The target is a VRR-NUC domain containing protein from an uncultured Caudovirales phage.

Target sequence: MLESSFATQIEHLLDLFGWRWCHYQPAIRQSGTWATPLKGSRGLPDYTATRDGRLVFAEIKGDNGRLSRDQKDWLDLLENTAAEVYVWYPYDLERVKETLR

Starting nanobody, numbered sequentially: QVQLVESGGGSVQAGGSLRLSCAASGVTLSNYRVGWFRQAPGKQREFVAAISYYDDRIYYADSVKGRFTITRDNAKNTMYLQMDSLKPEDTAVYYCNARDYDTGEGQGKYWGQGTQVTVSS

The predicted pose of the binder on its target:
């Protein structure tokens, strides 16, 4: 499954279960390459979501996606907080439903 | 089958010391971020200490800096938390944790059963 198709399913679940959420998306740079339009440390998880005192950071990947070093560094530091931290693949979809319900 | 088993908890007077152990089976801890969390009754589970799996970078919560020391013995596949100068506010169930970020939710995220630490004044 493509990451973009999986993202659509995740966003549907976030809406269905009443989360306030944000997805940081890439944009074309002047060089013609894609990059997320953010300043600071690279590798922020794709999704931030909150509901009922819960704070969630989630990175999503397609079937063959891999985490970058920068993404792993962010996840490592976020695990030091009270926030919930996830990396989701399409095969996790049922567990994602349980987590977000 | 992955297991993390905490030991070394108990009761101690304020100012005393305890050493917690977390023995792992079914995983190689050197491949994981490893850490300790604690939960007092009626409170959220809070971060205590961790070792990053890339650079051996060590993190402590501000409330324990200078009093607690996290270490890992890769040959024994065991993580430790040395707790010195203990205070009543350190009273909690202590959980060890191992996290691998290369797999999906529910894979590579493991918790021990917890060990009780009680510090009396």
């Amino acid at each position: 499954m493509l990451e973009s198709s999986f993202a659509t399913q995740i966003e549907h679940l976030l809406d269905l279960f009443g989360w306030r959420w944000c997805h940081y998306q890439p944009a074309i740079r002047q060089s013609g390459t894609w990059a997320t339009p953010l300043k600071g440390s690279r590798g922020l998880p794709d999704y931030t979501a909150t509901r009922d005192g819960r704070l969630v950071f989630a990175e999503i990947k397609g079937d063959n996606g891999r985490l970058s070093r920068d993404q792993k560094d962010w996840l490592d530091l976020l695990e030091n907080t009270a926030a919930e931290v996830y990396v989701w693949y399409p095969y996790d979809l049922e567990r994602v439903k349980e987590t977000l319900r | 089958q992955v297991q993390l088993v905490e030991s070394g908890g108990g009761s101690v007077q304020a100012g005393g010391s305890l050493r917690l152990s977390c023995a792992a089976s079914g995983v190689t801890l050197s491949n994981y971020r490893v850490g300790w969390f604690r939960q007092a009754p009626g409170k959220q589970r809070e971060f205590v200490a961790a070792i990053s799996y890339y650079d051996d970078r060590i993190y402590y919560a501000d409330s324990v800096k200078g009093r607690f020391t996290i270490t890992r013995d890769n040959a024994k596949n065991t993580m430790y938390l040395q707790m010195d100068s203990l205070k009543p506010e350190d009273t909690a169930v202590y959980y060890c944790n191992a996290r691998d970020y290369d797999t999906g939710e529910g894979q590579g995220k493991y918790w021990g059963q917890g060990t009780q630490v009680t510090v009396s004044s």

All structures here are predictions, and every verdict on binding is computed from them rather than measured.

What do Y101K and D102Q do in the binder's CDR3 loop? Y101 rests against target L75, D76 and E79, while D102 forms a salt bridge with target K72.

Result: The modelled interaction gets weaker. Neither new residue keeps a steady contact, and the binder shifts. Losing both a ring and a charge pair probably loosens the loop.

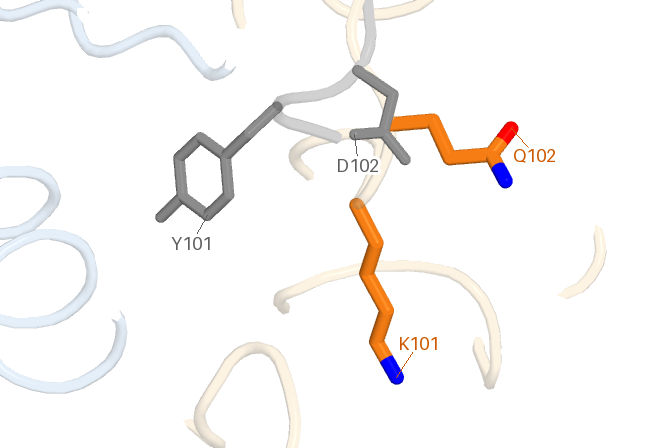
Y101K and D102Q, with the old binder laid onto the new pose, old side chains gray and new ones orange; no target residue (blue in close-ups) is near enough to draw. Only one of the repeated predictions is pictured each time, with dashes for its possible hydrogen bonds; only those that persist from model to model count as bonds in the text.

What about Y53E in CDR2 with Y101R? Binder Y53 only grazes target K72, while Y101 lies on the helix carrying target L75.

Result: The pair is predicted to be damaging. No reliable pose emerges, so contacts cannot explain the loss.

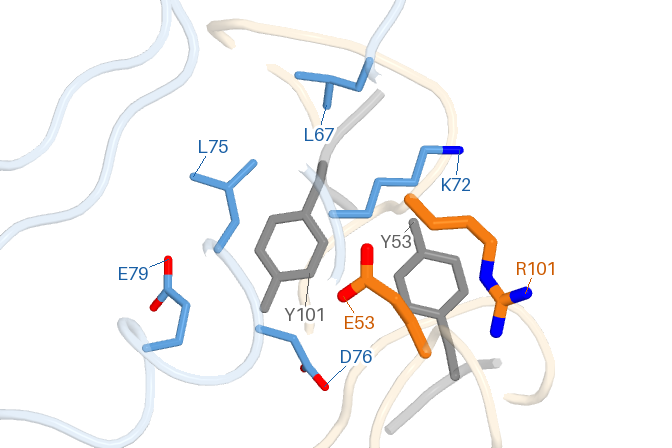
Y101R and Y53E on the parent's pose, near target K72, L75, D76 and E79.

How do Y59F and G104V fare? In CDR2, Y59 contacts target L77 and N80; in CDR3, the G104 backbone hydrogen-bonds to target Y91.

Result: This is a predicted loss. F59 keeps those contacts, but V104 meets target R66 instead of Y91, and the salt bridge from binder D55 to target R69 disappears. The loop may need glycine's flexibility.

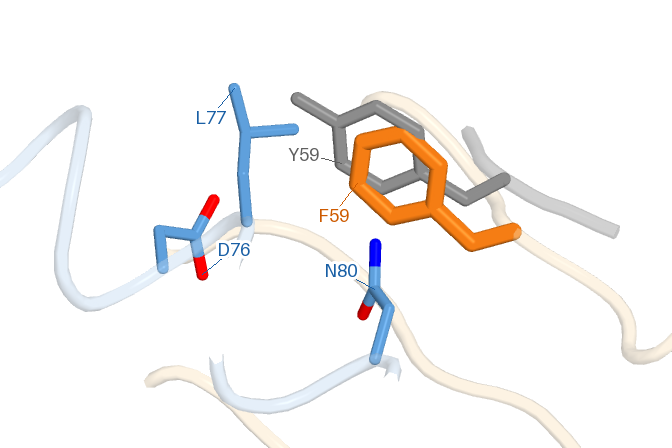
Y59F beside target D76, L77 and N80.

What follows from R33F and G104R? R33, in CDR1, forms a salt bridge with target D76, leans on E79 and hydrogen-bonds to N80. G104 bonds to target Y91.

Result: The variant is predicted to destabilize the complex severely, and it has no dependable pose. Phenylalanine cannot make arginine's polar bonds, though either mutation could be responsible.

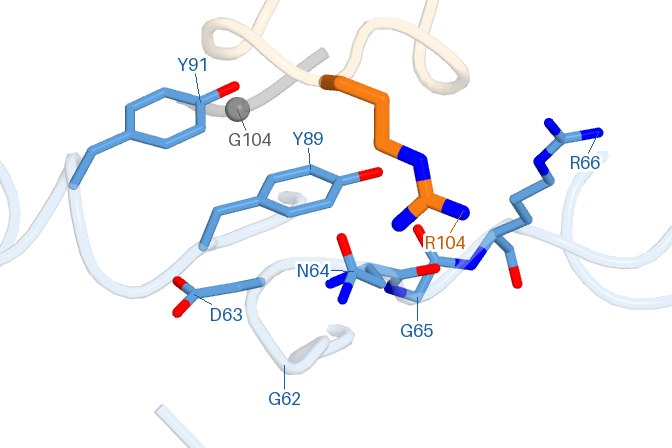
G104R on the parent's pose, near target R66, Y89 and Y91.

How does the binder respond to A50E in CDR2 and K109M in CDR3? A50 just brushes target N80, and K109 brushes target E79 and V85.

Result: A large loss is predicted, with the binder's placement uncertain. Both mutations make the binder more negative, which may suit target D76 and E79 poorly.

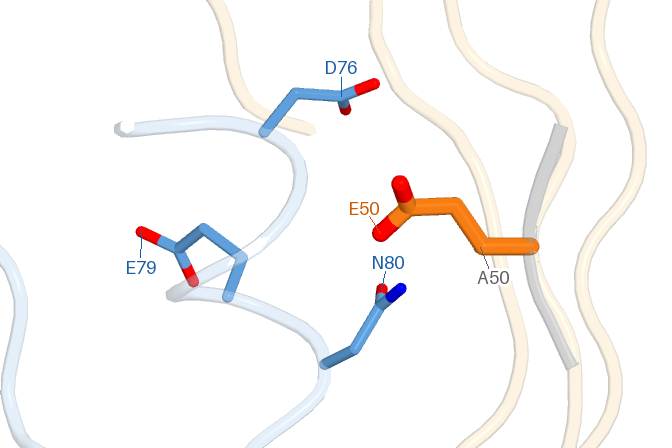
A50E on the parent's pose, near target D76, E79 and N80.

What happens with R99E and E105Y in CDR3? R99 pairs with target E79 and hydrogen-bonds to the V85 backbone, while E105 scarcely reaches target D92 and R95.

Result: The modelled interaction weakens, and no trustworthy pose is found. Repulsion between binder E99 and target E79 is one plausible cause.

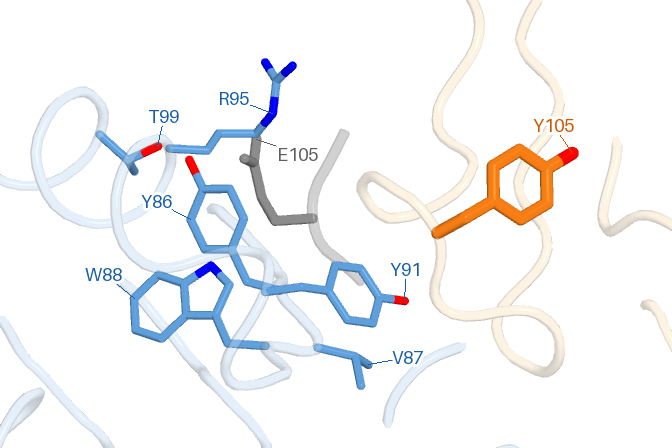
E105Y on the parent's pose, near target Y86, W88 and R95.

What do E105D and Q107R bring to CDR3? E105 is only lightly engaged with target D92 and R95, and Q107 has no steady partner.

Result: The pair is predicted to be advantageous and becomes the parent sequence. D105 lies against target Y86 and V87, bonding backbone to backbone with V87. R107 rests on target Y91, and the binder's G106 backbone bonds to target D92. Docking CDR3 along this strand apparently outweighs losing the salt bridge to target R69.

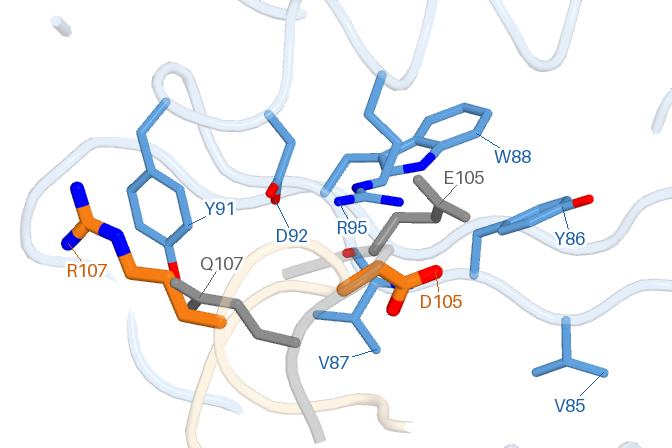
E105D and Q107R beside target Y86, V87, Y91 and D92.

How do T103L and G106S fare in the same loop? T103 skims target V87, Y89 and Y91, while G106 bonds to target D92 through its backbone.

Result: The modelled interaction gets stronger, and both mutations join the parent sequence. L103 remains peripheral, but S106 adds a side-chain hydrogen bond to target D92 and touches R95. Binder D105 also gains a bond to target W88. The serine hydroxyl is the likelier contributor, though it is not tested alone.

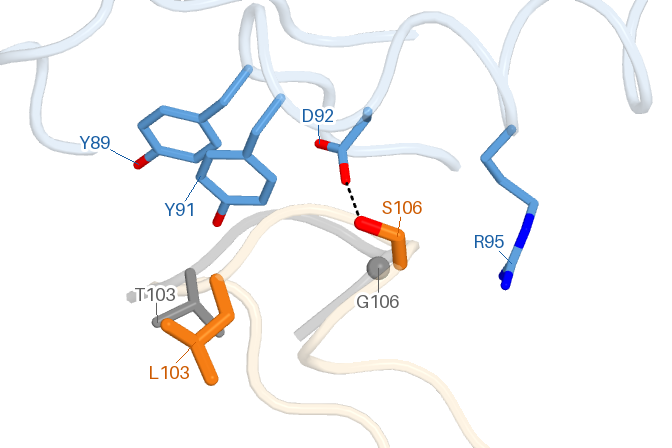
G106S and T103L beside target Y89, Y91, D92 and R95.

What about R99T with Y101N? Binder R99 now contacts target V87. Y101 lies on target L75 and D76, hydrogen-bonding to E79 and the L75 backbone.

Result: These mutations are predicted to be highly damaging. Both new residues make only glancing contact, probably because they are too small to fill the space between the target's helix and strand.

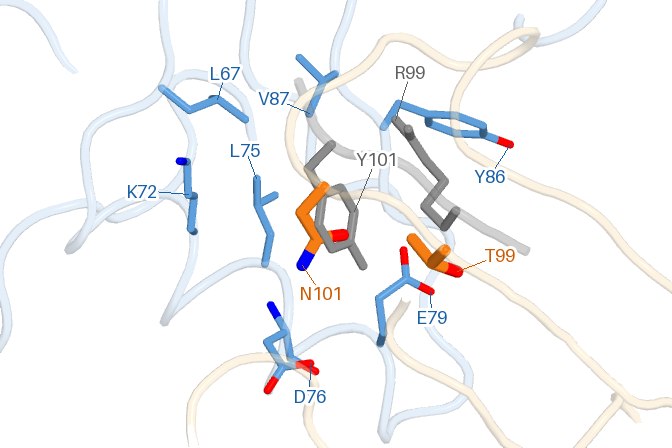
Y101N and R99T near target L75, D76, E79 and V87.

What is the effect of R33Y and R107Y? Binder R33 engages target D76, E79 and N80, and R107 rests on target Y91.

Result: The modelled interaction gets much weaker. Y107 still meets target Y91, and Y33 keeps the bond to target N80, but the salt bridge and backbone bond to D76 vanish. That loss suggests a ring cannot replace arginine against this acidic helix.

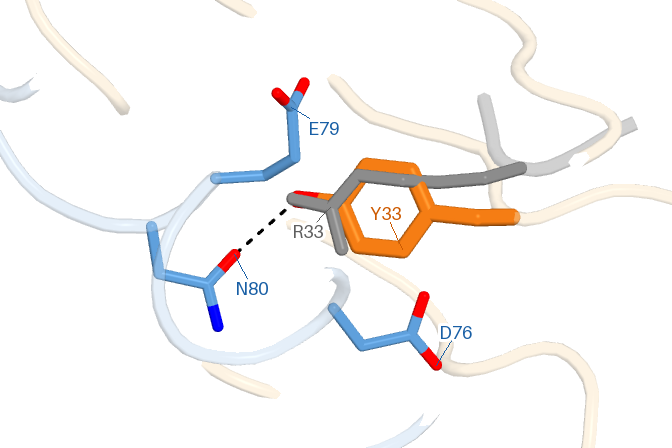
R33Y beside target D76, E79 and N80.

What do Y101F and D105E do? Binder Y101 contacts target L75 and D76 and hydrogen-bonds to L75 and E79. D105 lies along target Y86, V87 and W88, with backbone bonds to D92 and R95.

Result: The variant is predicted to stabilize the complex and becomes the parent sequence. F101 fits against target L75, D76, E79 and V87, while binder R99 regains its bonds to target E79 and V85. E105, the starting residue restored, keeps its backbone bonds. Removing the tyrosine hydroxyl may free target E79 for the arginine.

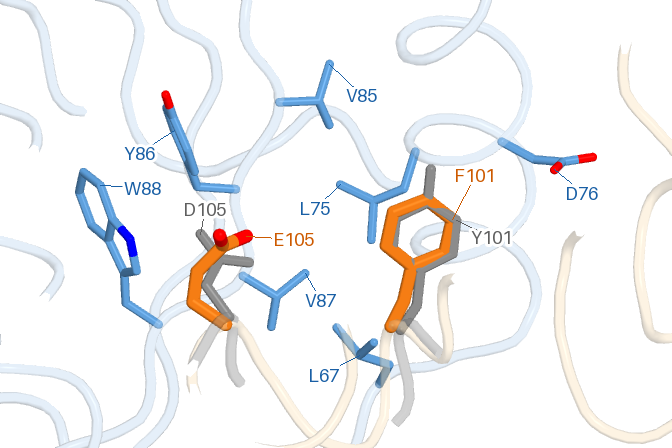
D105E and Y101F beside target L75, D76, V87 and W88.

How do R99Q and F101L compare? Binder R99 bonds to target E79 and V85, and F101 spans target L75, D76, E79 and V87.

Result: A loss is predicted. Q99 hardly reaches target E79, and L101 contacts only target K72 and L75. Binder K109 takes over the bonds to E79 and V85, but apparently cannot make up for the missing arginine and ring.

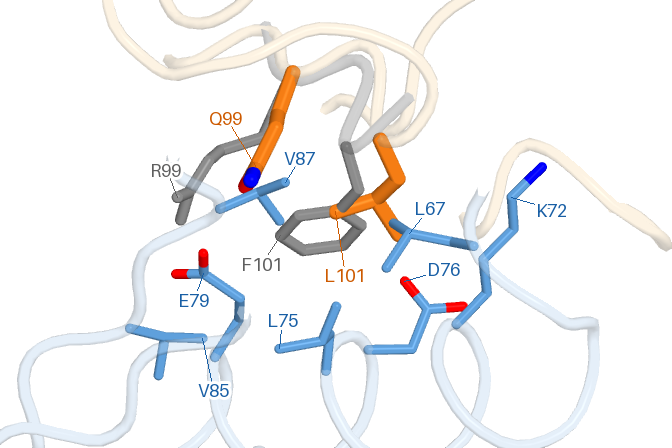
F101L and R99Q near target K72, L75, E79 and V87.

What follows from R33K and R107W? Binder R33 forms its salt bridge with target D76, while R107 lies on target Y91.

Result: The pair is predicted to destabilize the complex greatly. W107 retains contact with target Y91, and K33 pairs with target E79 instead of D76. Binder Y59 also loses a hydrogen bond to D76. Positive charge alone may be insufficient at 33, but both variants with a ring at 107 also change 33, so the cause remains open.

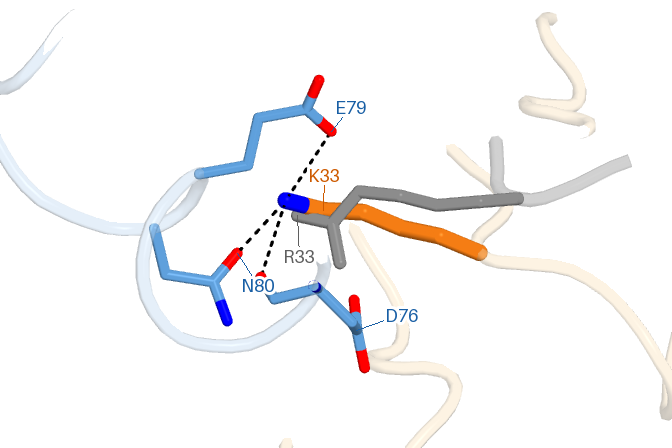
R33K beside target D76, E79 and N80.

What about E105D with K109N? Binder E105 contacts target Y86, W88 and D92 and bonds to V87 through its backbone. K109 only grazes target V85 and Y86.

Result: The pair is predicted to be tolerated, with no clear change, and the parent sequence stays. D105 keeps the backbone bonds and adds a salt bridge to target R95, while N109 remains marginal. Either acidic residue seems workable at 105.

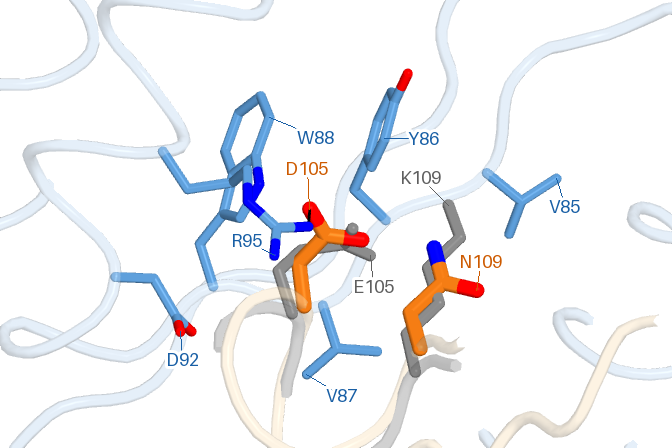
E105D and K109N near target Y86, V87, D92 and R95.

How does E105D fare alongside Y54T? In CDR2, Y54 lies against target R69 and K72 and hydrogen-bonds to D73, while E105 follows the target strand around V87.

Result: The modelled interaction gets weaker. T54 merely brushes target R69, whereas D105 stays on the strand. Since E105D is tolerated in the preceding variant, the missing tyrosine is the likelier cause.

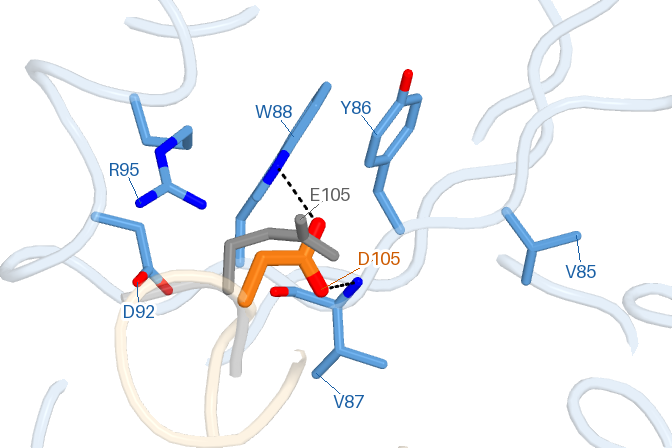
E105D beside target Y86, V87 and W88.

What happens with E105I and S106I? Binder E105 makes backbone bonds to target V87, D92 and R95, and S106 bonds twice to D92.

Result: The predicted loss is large. I105 keeps the V87 bond, but both positions lose their bonds to target D92, and binder D102 and L103 lose theirs to target Y89 and Y91. Branched, nonpolar side chains probably disturb this polar network.

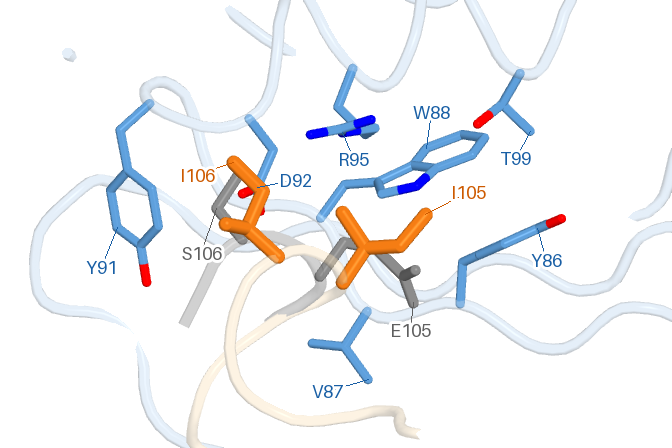
E105I and S106I near target V87, Y91, D92 and R95.

The best design carries Y101F, T103L, G106S and Q107R. It is predicted to bind far better than the starting nanobody, with a confidently modelled interface.

Final sequence: QVQLVESGGGSVQAGGSLRLSCAASGVTLSNYRVGWFRQAPGKQREFVAAISYYDDRIYYADSVKGRFTITRDNAKNTMYLQMDSLKPEDTAVYYCNARDFDLGESRGKYWGQGTQVTVSS

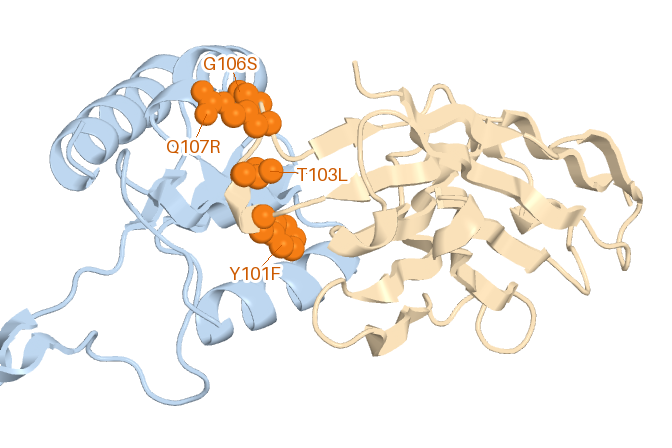
The final complex, target pale blue and binder pale orange, with side chains that differ from the start as orange spheres.

Against the target helix, the predictions favor arginines at binder positions 33 and 99 to pair with D76 and E79, phenylalanine at 101 to span L75 and V87, and tyrosine at 54 to cover R69 and K72. Binder Y59 and D102 add bonds to target D76 and K72.

Along target Y86 to R95, they favor a CDR3 held by backbone hydrogen bonds, with glycine at 104, an acidic residue at 105, serine at 106 for D92 and arginine at 107 against Y91.

They disfavor replacing the arginines at 33 and 99, losing the rings at 54 or 101, adding acid near target D76 and E79, and placing bulky nonpolar residues at 104 to 106. Because every variant carries two mutations, these individual preferences remain inferences.